# Substitutions in a minibinder against a Caulobacter sulfotransferase domain

Our target was a sulfotransferase domain-containing protein from Caulobacter.

Target sequence: MIVWLASFPRSGNTLLRSVLRGVFGLETFSKYEPAGSPSMDQRLTDLIGVTKYEGDFGAFSTAAREADDLSIIKTHDGPEGLDKAIYVVRDGLVATDSYRHYRTATEGRQVSWLEVLAADRPFDNWSLHLDAWRPLERPETLLVRYEDLVGAPEAEIARIAAFLGRPALARWVDPWETVNSIGPNFFRRGKADRPASITSDEAEAFMALHGEWMGRLGY

Starting binder sequence: MEKEIKEIFEELLSRYDGPKTKEEFQDLVIQLVIEKSEKEGLDLELLLGNFIAEFMEEIISLLRKFVDTQEEAEEGYLQIVDLFDFIVEWN

The two are predicted to dock like this:
């Protein structure tokens, strides 16, 4: 049985994977990380509960879909059928800005605001990803807001437990102390407001293209 | 931003003899960006993304002190990107 862990990039999938690991004892796959792929820092691997699939992803996902065992698989792609999903959403302005900087780092070039605002693929466009998944209407799909998971984790954990049909095996512990062992100055308690680097013109352009979904989701 | 990321790289070079392992070097890279962000009041994600993008090849080259192959150095760079991704998502 597959449960997709679906999100637009930069929307909180890593936090949710940590909850699945720490609270439910559930490891998770990534569609993008077969066995033999480059290893994450071991501190991150242990916190997130990473597991890797062997061979071709298509063969793995076909077998996992038909199996009785639960396979939780991270994806940023559009839906691949009717499998159950946990859909993680974050404020689209924050996620899109974060994705611009992530792509700048990984592509080794300046990625423009327009490139991320008006990308033509669900993977790269916050509203197109929501259009593809339709998380408010799609059957067997649990919508989780990143902001709720941060602000009210116990309530979201109860929703996840009911959705998976799995008991919480442990209490959620504030991850700040755990992540502080990685790098004491790397992390801050609390979430900052929108990045100061987002200009008014950029915010207006975002709302012109993404305002419908922002409104539907209460952002 | 060009000034700030060049200053980070100069500081990285000045402290390059400190780290003994790949992980210590990777942590130093992240730490220097965080310190600059705090000192200058700059957006951490913007600063780190621009720094990594500008100095990608140089960072990979510096990683060679700690690993045996070019492929391992490139993996070490990707691990810095993973640390960046994780830090941003948790903050």
């Amino acid at each position: 049985m597959i449960v997709w862990l679906a999100s637009f990039p930069r929307s909180g999938n890593t936090l949710l994977r940590s909850v699945l690991r720490g609270v439910f004892g559930l490891e998770t796959f990534s569609k993008y990380e077969p066995a033999g792929s480059p290893s994450m820092d071991q501190r991150l691997t242990d916190l997130i509960g990473v597991t890797k699939y062997e061979g071709d992803f298509g063969a793995f996902s076909t077998a996992a879909r038909e199996a009785d065992d639960l396979s939780i698989i991270k994806t940023h792609d559009g839906p691949e059928g009717l499998d159950k999903a946990i859909y993680v959403v974050r404020d689209g302005l924050v996620a899109t800005d974060s994705y611009r900087h992530y792509r700048t780092a990984t592509e080794g070039r300046q990625v423009s605001w327009l490139e991320v605002l008006a990308a033509d693929r669900p993977f790269d466009n916050w509203s197109l990803h929501l259009d593809a998944w339709r998380p408010l209407e799609r059957p067997e799909t649990l919508l989780v807001r990143y902001e709720d998971l941060v602000g009210a984790p116990e309530a979201e954990i109860a929703r996840i437990a009911a959705f998976l049909g799995r008991p919480a095996l442990a209490r959620w512990v504030d991850p700040w102390e755990t992540v502080n062992s990685i790098g004491p100055n790397f992390f801050r308690r609390g979430k900052a407001d929108r990045p100061a680097s987002i200009t008014s013109d950029e915010a207006e352009a975002f709302m012109a293209l993404h305002g419908e979904w922002m409104g539907r989701l209460g952002y | 931003m060009e000034k700030e990321i060049k200053e980070i790289f100069e500081e990285l070079l000045s402290r390059y003899d400190g780290p003994k392992t790949k992980e210590e070097f990777q942590d130093l890279v992240i730490q220097l960006v965080i310190e600059k962000s705090e000192k200058e009041g700059l957006d951490l994600e913007l600063l780190l993304g621009n720094f990594i993008a500008e100095f990608m090849e140089e960072i990979i080259s510096l990683l060679r002190k700690f690993v045996d192959t070019q492929e391992e150095a490139e993996e070490g760079y990707l691990q810095i990107v993973d640390l960046f991704d994780f830090i941003v998502e948790w903050n």

Every structure and binding outcome here was predicted by a model, and none was measured.

## 1. Gln79Glu

Let's begin in the binder's fourth helix with Gln79Glu. The glutamine made a hydrogen bond to the backbone of Ser39, in a target loop. When this substitution was introduced into the starting design, predicted binding weakened, so the start remained the running best.

The mutant could not be placed reliably on the target. Glutamate lacks glutamine's donor amide and adds a negative charge near the target's Asp41, and either change may have hurt.

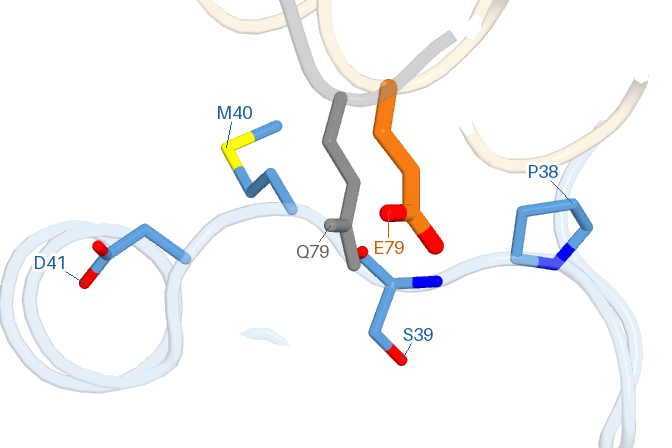
Gln79Glu, with the old side chain in gray, the new one in orange, and target residues Pro38, Ser39, Met40 and Asp41 in blue. Each close-up shows one of several predicted models, with close polar atoms joined by dashes; a bond that most other predictions lack is treated as absent in the text.

## 2. Glu45Tyr

Next came Glu45Tyr, in the binder's third helix, where the glutamate hydrogen-bonded to the target's Ser98 and rested against His101. In simulations of the complex, this mutant was predicted to bind less favorably than the running best.

No dependable arrangement of the two proteins emerged. One plausible reading is that a bulky, rigid ring fitted poorly against that target helix.

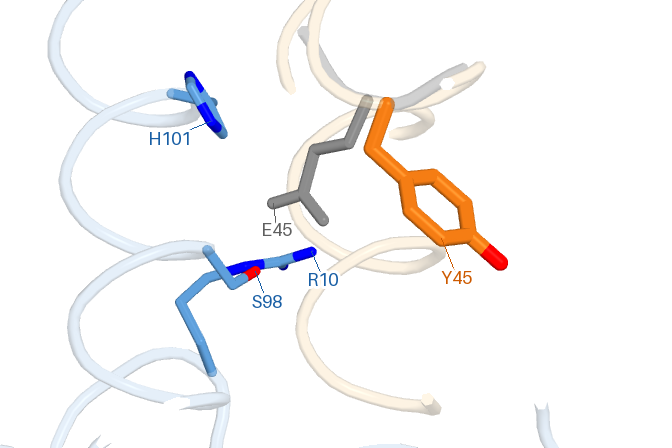
Glu45Tyr, overlaid on the earlier design's pose, with target residues Arg10, Ser98 and His101.

## 3. Leu46Asn

One residue along, Leu46Asn put a polar amide in place of a leucine that leaned on the target's His101. The binder bearing it was predicted to stick about as well as the running best, and leucine stayed.

The asparagine still met His101, and the binder's Trp90 picked up a contact with the target's Trp172. Apparently position 46 did not need to be hydrophobic.

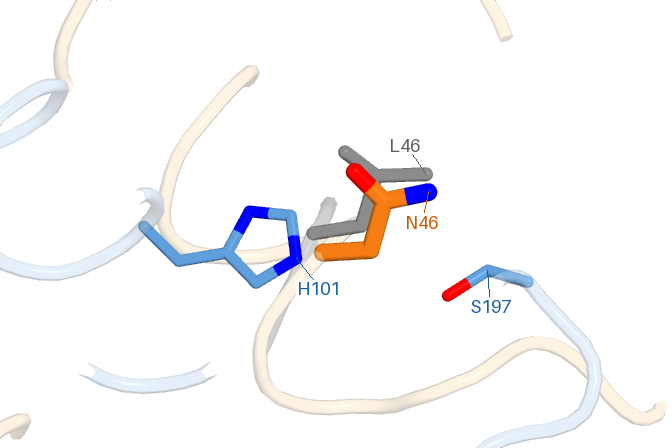
Leu46Asn beside target residues His101 and Ser197.

## 4. Phe86Ala

Back in the fourth helix, Phe86Ala removed a ring that lay among the target's Thr14, Leu44, Leu47, Val179 and Phe187. With this substitution, computed binding was essentially unchanged, and it was not carried forward.

Alanine still reached Leu44 and Phe187. Meanwhile, the binder's Leu83 gained contact with the target's Asp41, and the binder's Trp90 with the target's Thr14, so neighbors may have compensated. Notice that a residue could touch a broad surface and still be replaceable.

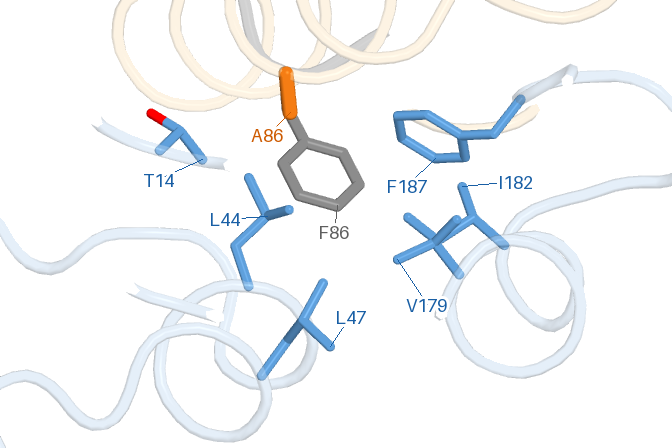
Phe86Ala among target residues Thr14, Leu44, Leu47, Val179, Ile182 and Phe187.

## 5. Ile30Glu

Now to the binder's second helix and Ile30Glu. The isoleucine sat against Phe186, in a target loop. The mutant was predicted to bind less favorably than the running best.

Its position on the target was too uncertain to read contacts from. A carboxylate, which prefers water, was probably a poor replacement for a compact hydrocarbon beside that ring.

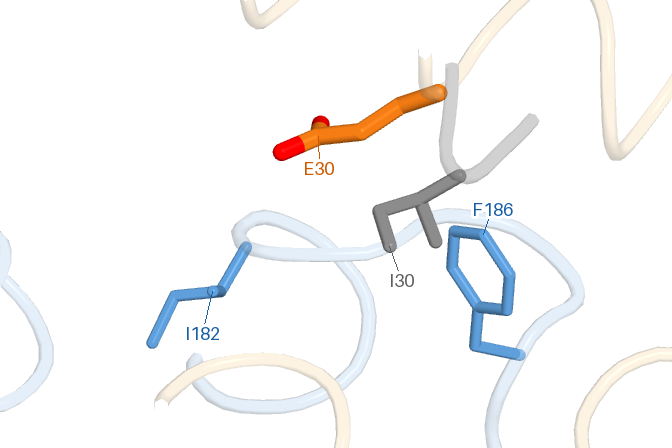
Ile30Glu with target residues Ile182 and Phe186.

## 6. Phe84Asn

Phe84Asn changed a fourth-helix residue that only grazed the target's His101, Tyr102 and Ala105. The binder carrying it was predicted to stick worse than the running best.

The model found no trustworthy placement, and such faint contacts hardly explain the loss. Perhaps the phenylalanine supported the binder's own fold, a job ill suited to asparagine, which is polar and a poor helix former.

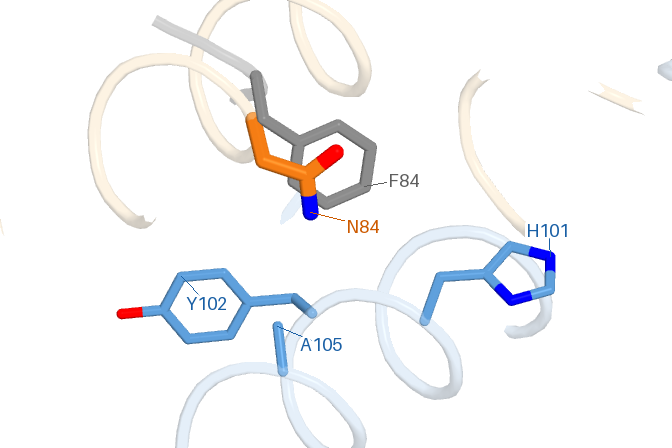
Phe84Asn near target residues His101, Tyr102 and Ala105.

## 7. Ile30Trp

Ile30Trp brought us back to the isoleucine against the target's Phe186, this time with a large aromatic replacement. When it went into the running best, predicted binding weakened.

Again, the complex was too uncertain to interpret. Being hydrophobic was apparently not enough here, and the double ring may have been too big for the space.

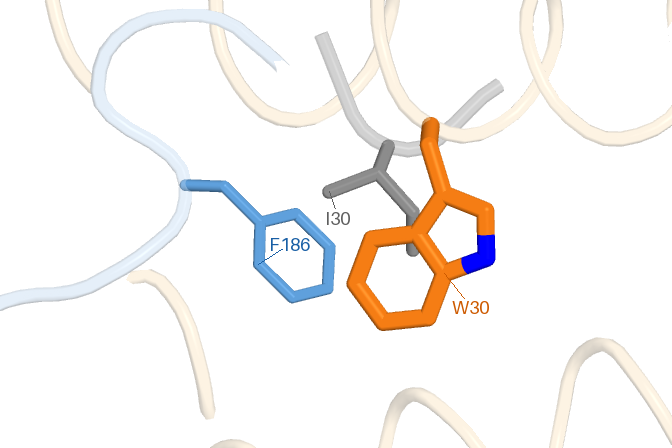
Ile30Trp beside the target's Phe186.

## 8. Gly49Leu

Gly49Leu added a side chain where the third helix just brushed the target's His101, Thr104 and Ala105. In simulations, this mutant was predicted to bind less favorably than the running best.

It had no well-defined position on the target either. Glycine lets helices approach closely, so there may simply have been too little room for leucine.

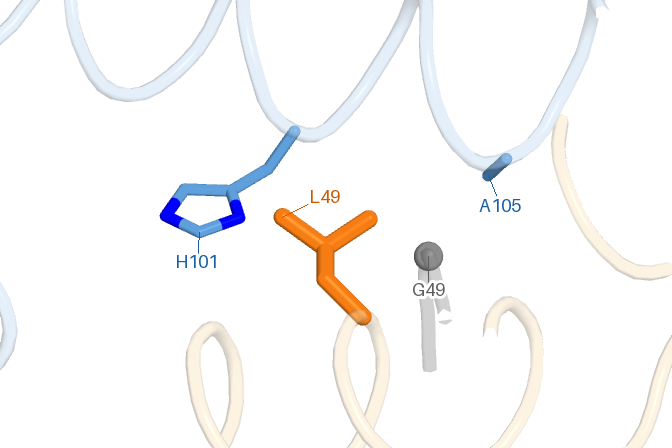
Gly49Leu opposite target residues His101 and Ala105.

## 9. Asp85Phe

Consider Asp85Phe, in the fourth helix. The aspartate formed a salt bridge with the target's Arg10 and lay against both Arg10 and Tyr102. The binder bearing phenylalanine was predicted to stick better, and it became the running best.

The new residue kept both neighbors, reached the target's His101 and Ala105, and hydrogen-bonded to Arg10 through its backbone. Covering more of that target helix probably outweighed losing the salt bridge, along with a hydrogen bond from the binder's Asn91 to the backbone of the target's Phe186.

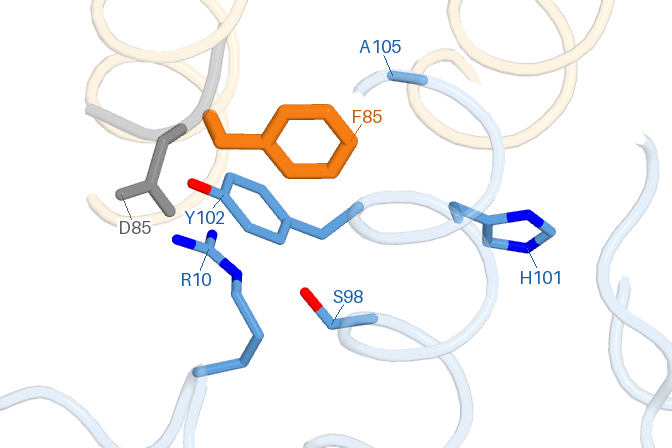
Asp85Phe with target residues Arg10, Ser98, His101, Tyr102 and Ala105.

## 10. Ile30Val

With Phe85 in place, Ile30Val trimmed one carbon from the side chain facing the target's Phe186. Predicted binding was left essentially unchanged, and isoleucine stayed.

Valine held the same contact, while elsewhere the binder's Asp43 came near the target's Asp97, a like charge. Taken with glutamate and tryptophan, this suggested that position 30 suited a compact hydrophobic residue.

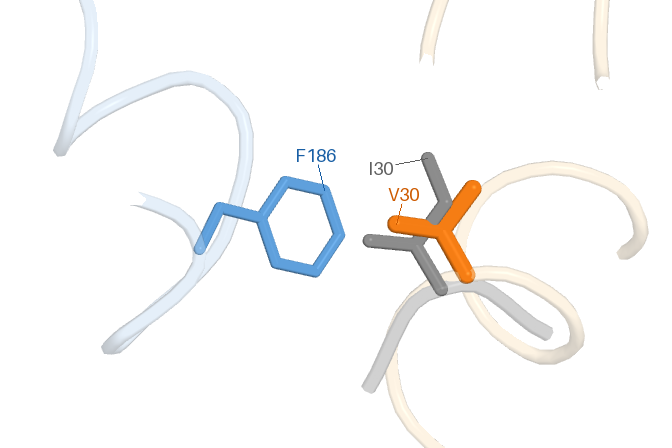
Ile30Val beside the target's Phe186.

## 11. Ile87Asn

Ile87Asn changed a fourth-helix isoleucine that nestled against the target's Phe186 and Phe187. This mutant was predicted to bind far less favorably than the running best.

No convincing complex formed in the model. Asparagine is similar in size but polar, so the likely cost was the loss of hydrophobic packing against those two rings.

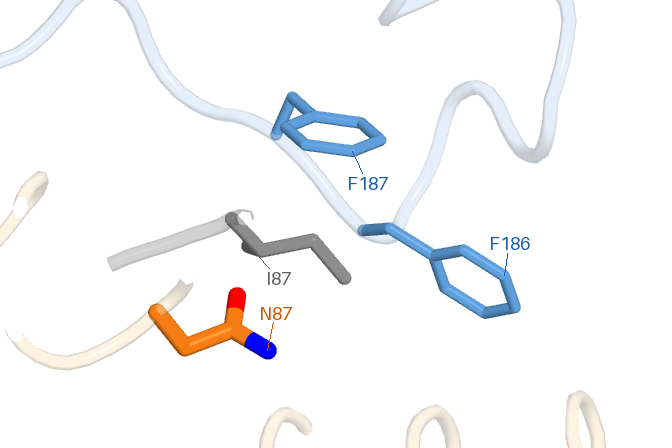
Ile87Asn, overlaid on the earlier design's pose, with target residues Phe186 and Phe187.

## 12. Ile34Val

Ile34Val shortened another second-helix residue resting on the target's Phe186. The binder bearing it was expected to stick as well as the running best, which kept its isoleucine.

Valine still touched Phe186. As at position 30, a slightly smaller branched hydrocarbon seemed able to do the same job.

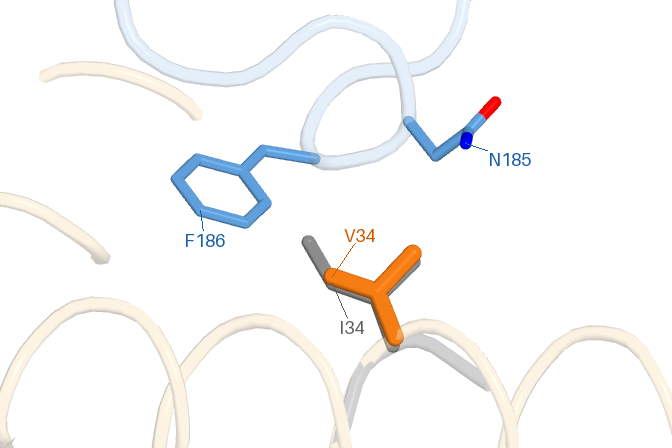
Ile34Val with target residues Asn185 and Phe186.

## 13. Glu45Asn

Glu45Asn revisited the third-helix glutamate that hydrogen-bonded to the target's Ser98 and touched His101. When it was introduced, computed binding hardly changed, and glutamate was retained.

Asparagine met His101 but no longer reached Ser98. So neither the charge nor that hydrogen bond looked essential, which supports bulk as the trouble with tyrosine.

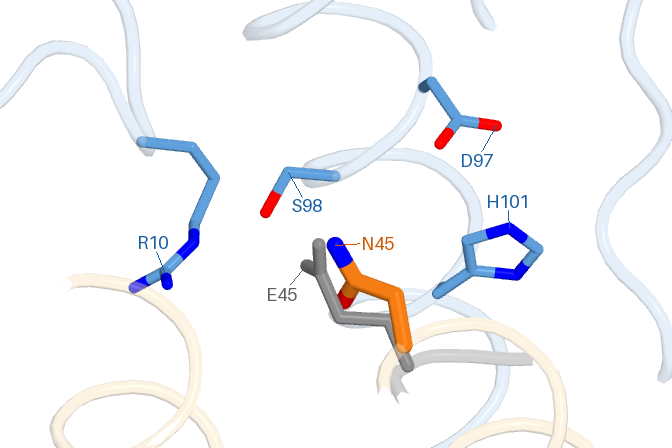
Glu45Asn with target residues Arg10, Asp97, Ser98 and His101.

## 14. Phe85Glu

Phe85Glu put an acid, one carbon longer than the original, where phenylalanine met the target's Arg10, His101, Tyr102 and Ala105. The mutant was predicted to bind less favorably than the running best, so Phe85 stayed.

The salt bridge to Arg10 returned, as did the hydrogen bond from the binder's Asn91. But the His101 and Ala105 contacts vanished, and the binder's Glu45 sat near the target's similarly charged Asp97. With both acids trailing the ring, packing seemed to matter more here than charge pairing.

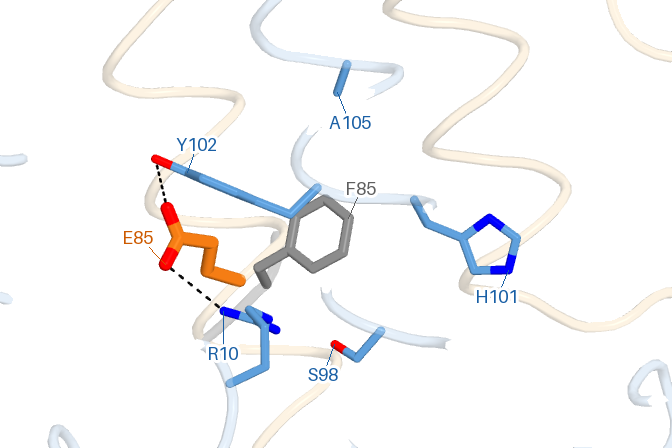
Phe85Glu with target residues Arg10, Ser98, His101, Tyr102 and Ala105.

## 15. Trp90Met

At the end of the fourth helix, Trp90Met replaced a tryptophan that now touched the target's Leu15 and Pro175. The binder bearing methionine was predicted to stick better, and Met90 joined Phe85 in the running best.

Methionine kept both contacts and added the target's Val179, which the binder's Ile87 now reached too. A flexible hydrophobic chain may have settled between these target helices more easily than a rigid double ring.

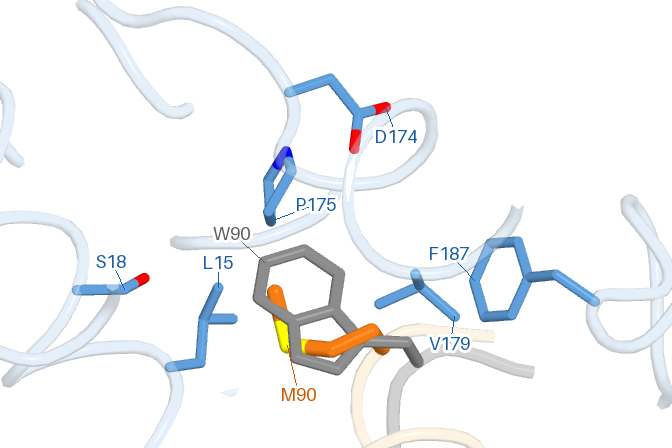
Trp90Met among target residues Leu15, Ser18, Asp174, Pro175, Val179 and Phe187.

## 16. Leu83Arg

Leu83Arg placed a positive charge in the fourth helix, where leucine now lay against the target's Ile182. Predicted binding stayed essentially the same, and the substitution was not kept.

Arginine formed a salt bridge with the target's Asp41 and touched Leu44, but also approached the target's positive Arg43. The binder's second helix gained contact with the target's Pro184, while the binder's Glu75 and Phe86 lost their links to the target's Ser39 and Val179, respectively. The gains and losses may have cancelled.

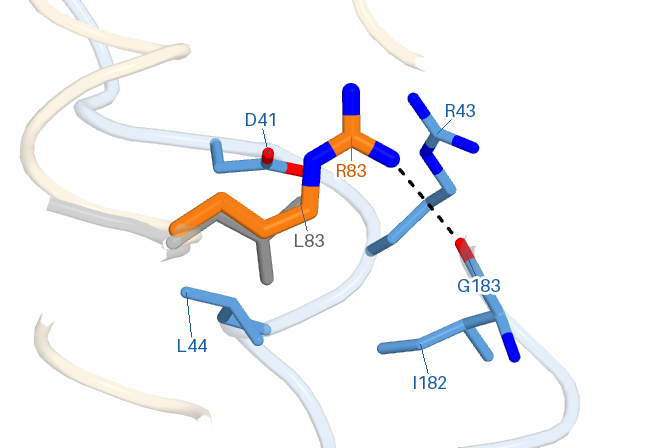
Leu83Arg with target residues Asp41, Arg43, Leu44, Ile182 and Gly183.

## 17. Gln31Arg

Gln31Arg changed a second-helix glutamine that leaned on the target's Phe186. In simulations, the mutant was predicted to bind about as favorably as the running best, and glutamine remained.

Arginine made no lasting contact with the target, so the glutamine's contact had probably contributed little.

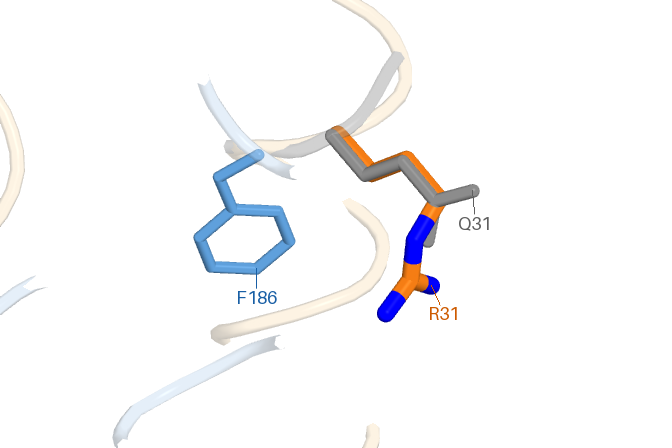
Gln31Arg near the target's Phe186.

## 18. Leu48Phe

Leu48Phe enlarged a third-helix residue that had no consistent contact with the target. The binder bearing it was predicted to stick far better than the running best, and took its place.

The ring reached the target's Ala105, and the binder's Phe86 exchanged the target's Val179 for Ile48 and Ile182. These modest changes do not fully explain so large a gain. Perhaps the ring also filled space between the binder's helices and improved how they sat on the target.

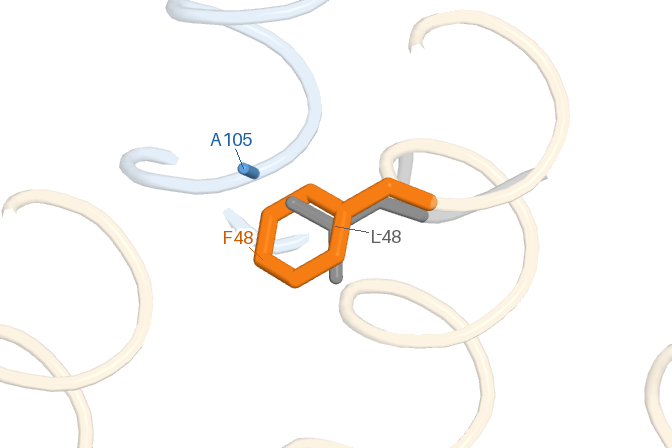
Leu48Phe beside the target's Ala105.

## What this target wants from a binder

The overall best design carried Leu48Phe, Asp85Phe and Trp90Met. It was predicted to bind far better than the start, with a confidently modelled interface.

Final binder sequence: MEKEIKEIFEELLSRYDGPKTKEEFQDLVIQLVIEKSEKEGLDLELLFGNFIAEFMEEIISLLRKFVDTQEEAEEGYLQIVDLFFFIVEMN

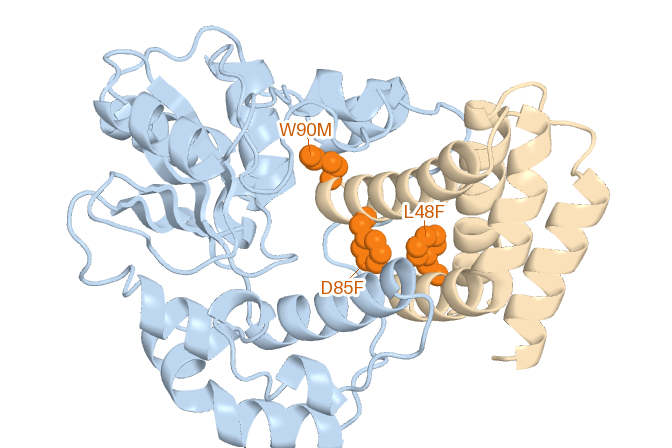
The whole final complex, with the target in pale blue, the binder in pale orange, and the Leu48Phe, Asp85Phe and Trp90Met side chains as orange spheres.

So what should you take away? Along the target helix bearing His101, Tyr102 and Ala105, the predictions favored phenylalanine at binder positions 48 and 85, with Phe84 and the tiny Gly49 left in place. Around the target's Phe186, they favored compact hydrophobic side chains: isoleucine at binder position 87, and isoleucine or valine at 30 and 34. Near the target's Leu15 and Val179, they preferred flexible methionine to tryptophan at binder position 90, and beside the target's Ser39, neutral glutamine to glutamate at 79.

Binder positions 31, 46, 83 and 86 each tolerated the one substitution tried, and 45 accepted asparagine. The predictions argued against acids at 30, 79 and 85, added bulk at 30, 45 and 49, and polar asparagine at 84 or, above all, at 87. Overall, they favored hydrophobic side chains sized to their sites over added salt bridges.